# Changes to an antibody Fv against a Nitrincola winged helix-turn-helix domain-containing protein

Target sequence: MTDTYHSTDLSLTAQRSRLLKHFVIIGHVSTIEARDELNIMHPAGRVMELRDAGFIIPMVWEWQDDHNGRPHKIGRYHYFGARACLRKRLAEVLA

Starting Fv, numbered sequentially along each chain: VH: EVQLQQSGAELVKPGASVKLSCKASGYTFTGFYMHWVKQRPGQGLEWIGLINPQFEVAYYNEKFKTRATLTVDKSSSTAYMQLSSLTSEDSAVYYCARRDPGTRYSYFDVWGTGTTVTVSS VL: QIVLTQSPALMAASPGEKVTITCSVSSSSRYSYLHWYQQKSETSPKPWIYGTSNLASGVPIRFSGSGSGTSYSLTISSLEAEDAATYYCQQYSYDPLTFGGGTKLEIK

Every structure and outcome here is a computer prediction, not a laboratory measurement.

## H:Y59E and L:Y94R

The first mutant changes a tyrosine in both the heavy (H:) and light (L:) chains; target residues carry no prefix. H:Y59 rests against K21, I25 and L94, while L:Y94 only grazes Y5, I26 and E37.

Predicted binding is greatly reduced, so the starting Fv remains the working design. No reliable pose emerges. A charged glutamate may suit the nonpolar I25 and L94 poorly, but this mutant cannot separate the two changes.

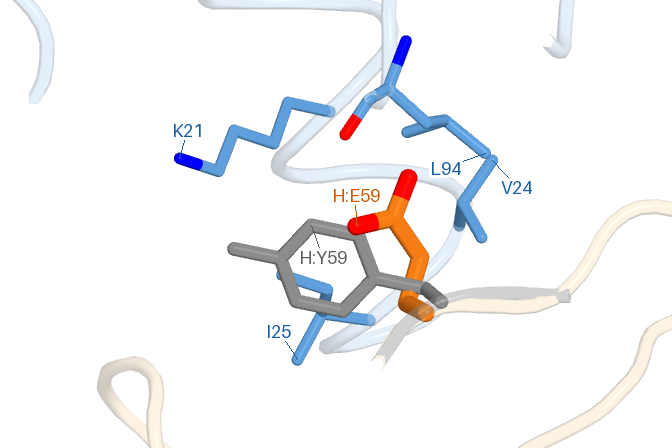
H:Y59E laid onto the earlier pose near K21, V24, I25 and L94, with the old side chain gray, the new one orange and target residues blue. Only one of the repeated predictions is pictured each time, with dashes for its possible hydrogen bonds; only those that persist from model to model count as bonds in the text.

## H:S106N and L:Y92F

H:S106 hydrogen-bonds to the backbone of I26. L:Y92 bonds to the backbone of I25 and leans on I26.

This mutant ranks higher and becomes the working design. H:N106 keeps the I26 bond, while L:F92 gives up its hydrogen bond and lies against both isoleucines. H:Y33 leaves Y79 and bonds to the V24 backbone, and H:R99 gains a bond to the I25 backbone. Phenylalanine may suit this greasy patch, though either change could be responsible.

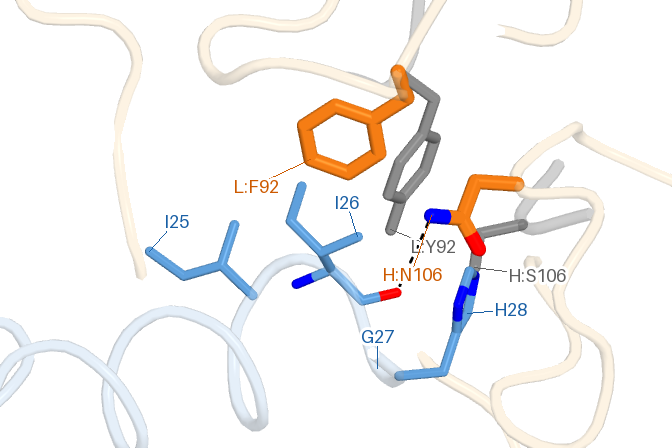
L:Y92F and H:S106N beside I25, I26, G27 and H28.

## L:Y94R

L:Y94, now in faint contact with E37, becomes arginine on its own.

Predicted binding is essentially unchanged, and tyrosine stays. Arginine meets Y5 and forms a salt bridge with E37, perhaps only repaying the cost of shedding water. This suggests that H:Y59E caused the earlier drop, although the background differs.

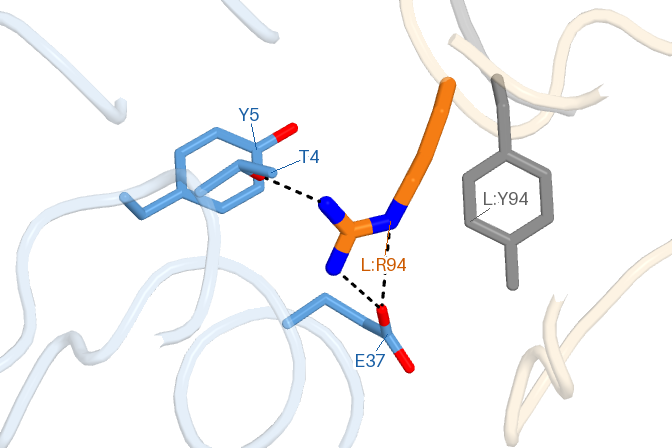
L:Y94R with T4, Y5 and E37.

## L:D95Y

The aspartate at L:95 scarcely reaches I25 and I26.

With tyrosine there, the Fv is predicted to bind more tightly, and the change is kept. L:Y95 nestles among Y5, K21, I25 and I26, hydrogen-bonds to T4 and makes a backbone bond with Y5. A large ring probably fills space that a short, charged side chain cannot. Elsewhere, new contacts include bonds from H:Y33 to the F23 backbone and from H:P101 to H78, while H:R104 leaves H28 and H:N106 loses its I26 bond.

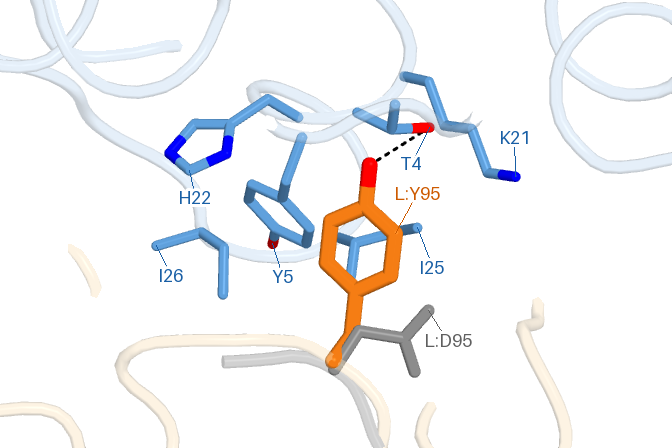
L:D95Y among T4, Y5, K21, H22, I25 and I26.

## H:G102H

H:G102, which just brushes H78, becomes histidine.

The change is computed to be strongly unfavorable and is dropped. Histidine adds a backbone bond with H78 and touches F80, but the pose shifts, separating H:F55 from G81 and A82 and breaking the bond between H:Y33 and F23. The loop may need glycine's small size or flexibility.

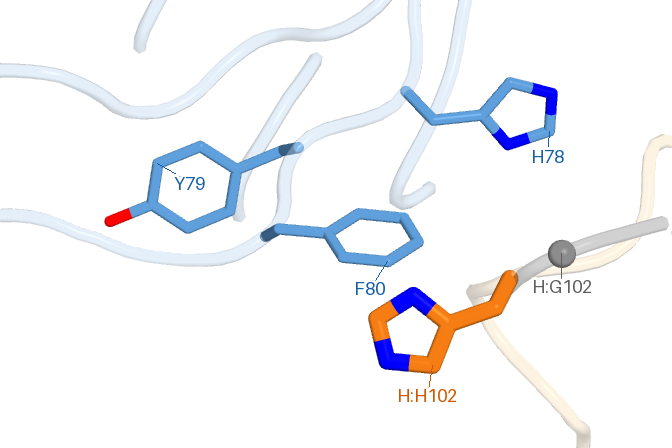
H:G102H next to H78, Y79 and F80.

## H:Y33N

H:Y33 sits against V24 and hydrogen-bonds to the backbones of F23 and V24.

The asparagine mutant ranks far lower, so tyrosine remains. Of those contacts only the V24 bond survives, and the Fv adopts a different pose. Asparagine is probably too short to do the same job from the same place.

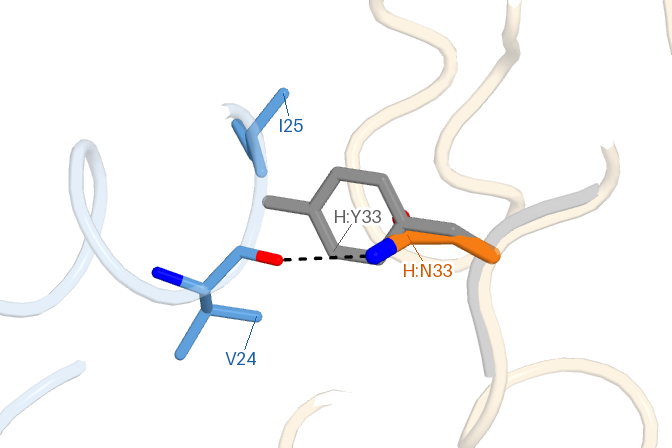
H:Y33N near V24 and I25, with the old binder laid onto the new pose.

## H:Y59N and L:Y94N

In the working design, H:Y59 contacts I25 and L94. L:Y94 lies against Y5 and E37, hydrogen-bonding to the latter.

Predicted binding is sharply reduced, and neither change is kept. H:N59 retains I25 but loses the target's L94, while L:N94 keeps the E37 bond without the packing. H:V57 also parts from L90. Lost nonpolar contact is a plausible cause, but it cannot be assigned to one position.

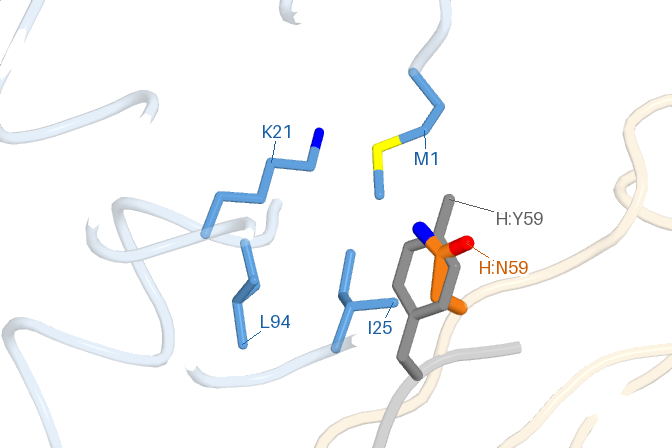
H:Y59N with M1, K21, I25 and L94.

## H:R104L

H:R104 forms a salt bridge with E62, bonds to the W63 backbone and lies against the similarly charged R76.

With leucine, the mutant is predicted to bind much more weakly and is set aside. Its placement is too uncertain to read contacts from. Arginine's polar interactions presumably outweigh any repulsion from R76.

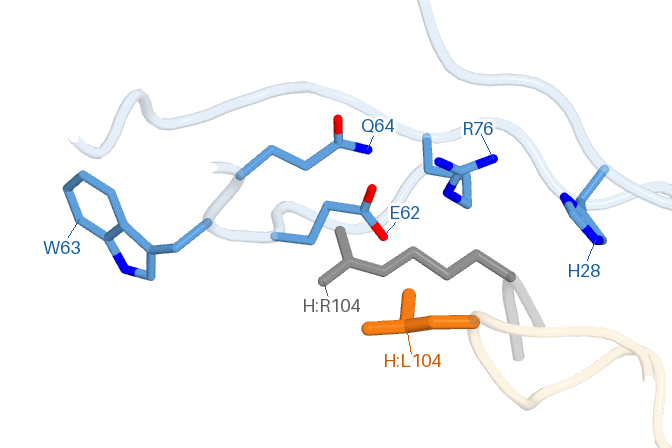
H:R104L laid onto the earlier pose near H28, E62, W63, Q64 and R76.

## H:Y33V

Valine replaces the tyrosine that bonds to the F23 and V24 backbones.

The mutant ranks far below the working design, which stands. There is no dependable pose, but a short side chain without a hydroxyl would be expected to lose those bonds.

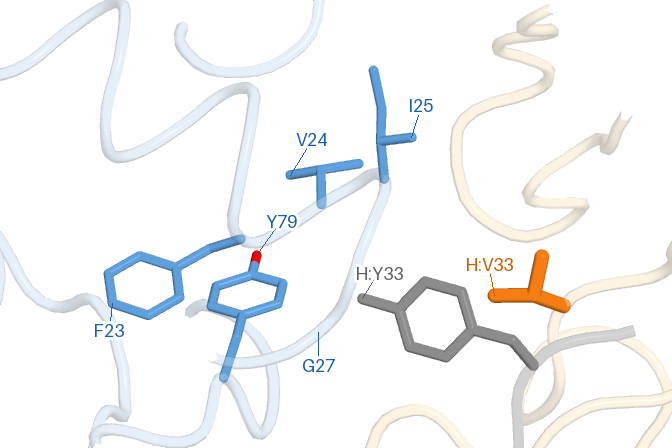
H:Y33V with F23, V24, I25, G27 and Y79.

## H:Y33L

Leucine offers more nonpolar bulk than valine where H:Y33 meets F23 and V24.

This change is computed to be highly unfavorable and is discarded. The pose is again unresolved; hydrophobicity alone seems insufficient.

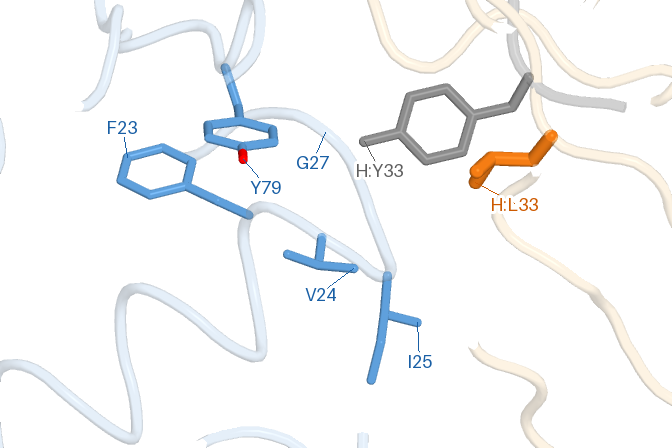
H:Y33L near F23, V24, I25 and Y79.

## H:Y33M

Methionine puts a long, flexible chain in place of the H:Y33 ring that rests on V24.

Predicted binding is heavily reduced, and tyrosine is retained. No trustworthy pose results. Flexible length apparently cannot replace a rigid ring with a polar tip.

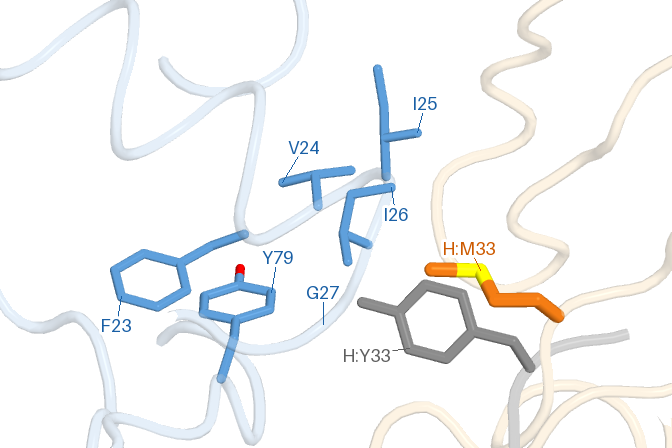
H:Y33M beside F23, V24, I25, I26 and Y79.

## H:Y33F

Phenylalanine removes only the hydroxyl of H:Y33, its link to the F23 and V24 backbones.

The mutant ranks lower, though less severely than the other replacements here, and is not adopted. The ring still touches V24, but both bonds vanish and H:Y59 loses L94. Together, these mutants suggest that the ring holds the pose and the hydroxyl adds to it.

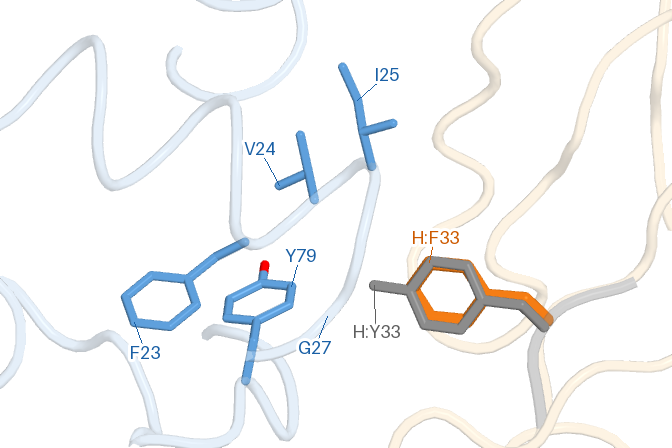
H:Y33F with F23, V24, I25 and Y79.

## H:V57L

H:V57, which contacts L90 and L94 on a target helix, grows by one carbon.

Predicted binding is improved, and leucine joins the working design. It covers R87, L90 and A91, giving up L94, while H:E56 gains a backbone bond with R87. The longer side chain probably fits this helix face more snugly.

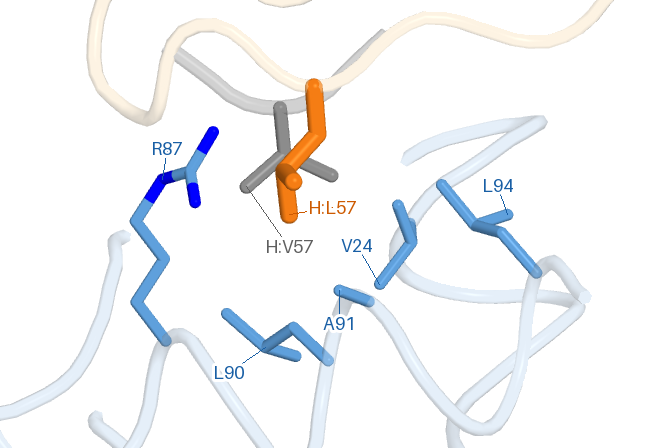
H:V57L among V24, R87, L90, A91 and L94.

## L:Y94I

Isoleucine replaces L:Y94, which touches Y5 and hydrogen-bonds to E37.

The mutant is predicted to bind more weakly, so tyrosine stays. Isoleucine contacts Y5, E37 and L38 but lacks the hydrogen bond, and H:F55 loses A82 and L90. Since arginine is tolerated, this position seems to prefer a side chain that both reaches Y5 and offers E37 a polar partner.

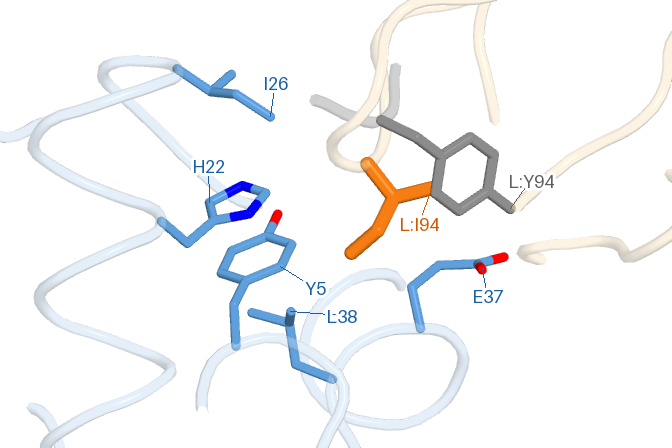
L:Y94I with Y5, H22, I26, E37 and L38.

## H:G102Y

Tyrosine takes the place of H:G102, which lightly touches H78.

This mutant ranks far lower, and glycine is kept. Like histidine, tyrosine gains a backbone bond with H78 and contact with F80, while here H:E56 loses its R87 bond. The contacts hardly explain so large a drop; strain in the loop is one possibility.

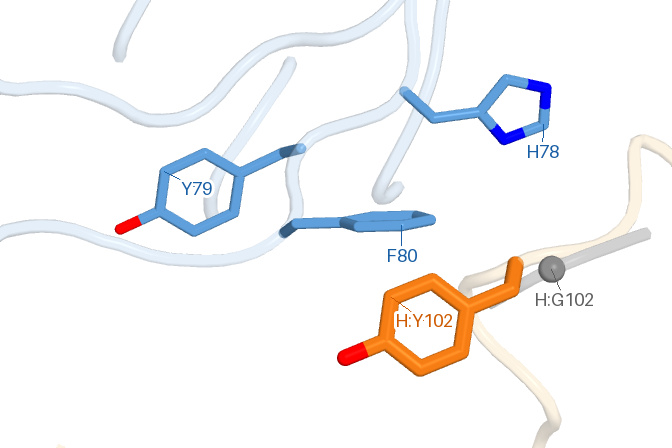
H:G102Y next to H78, Y79 and F80.

## The final design

The best design carries H:V57L, H:S106N, L:Y92F and L:D95Y, and ranks far higher than the starting Fv.

Final sequence: VH: EVQLQQSGAELVKPGASVKLSCKASGYTFTGFYMHWVKQRPGQGLEWIGLINPQFELAYYNEKFKTRATLTVDKSSSTAYMQLSSLTSEDSAVYYCARRDPGTRYNYFDVWGTGTTVTVSS VL: QIVLTQSPALMAASPGEKVTITCSVSSSSRYSYLHWYQQKSETSPKPWIYGTSNLASGVPIRFSGSGSGTSYSLTISSLEAEDAATYYCQQFSYYPLTFGGGTKLEIK

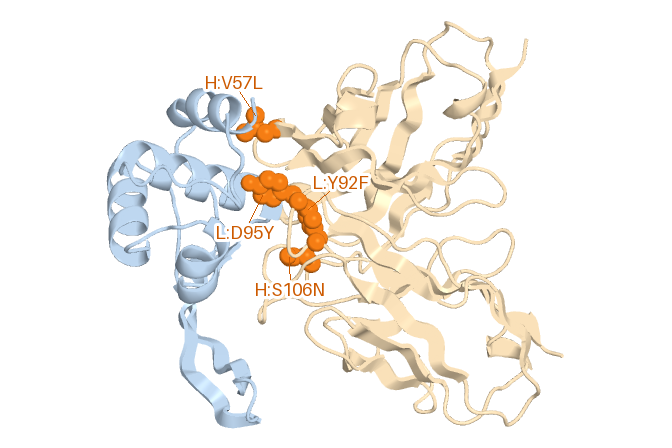
The final complex, with the target pale blue, the binder pale orange and side chains that differ from the start as orange spheres.

## What this target wants from a binder

The predictions favor aromatic side chains around V24, I25 and I26. Tyrosine at H:33 supplies both a ring and bonds to the target backbone, and tyrosine at L:95 spans from the isoleucines to T4 and Y5. L:F92 and H:N106 are favored as a pair, and tyrosine appears useful at H:59, though it is never changed alone.

Around this center, they favor leucine at H:57 against R87, L90 and A91, arginine at H:104 facing E62, and tyrosine or arginine at L:94 beside E37. H:F55, H:R99, L:R30 and L:Y31 also make modelled contacts but are untested.

The predictions argue against bulky residues at H:102, replacing H:Y33, and trading the polar partners of E62 or E37 for purely nonpolar side chains.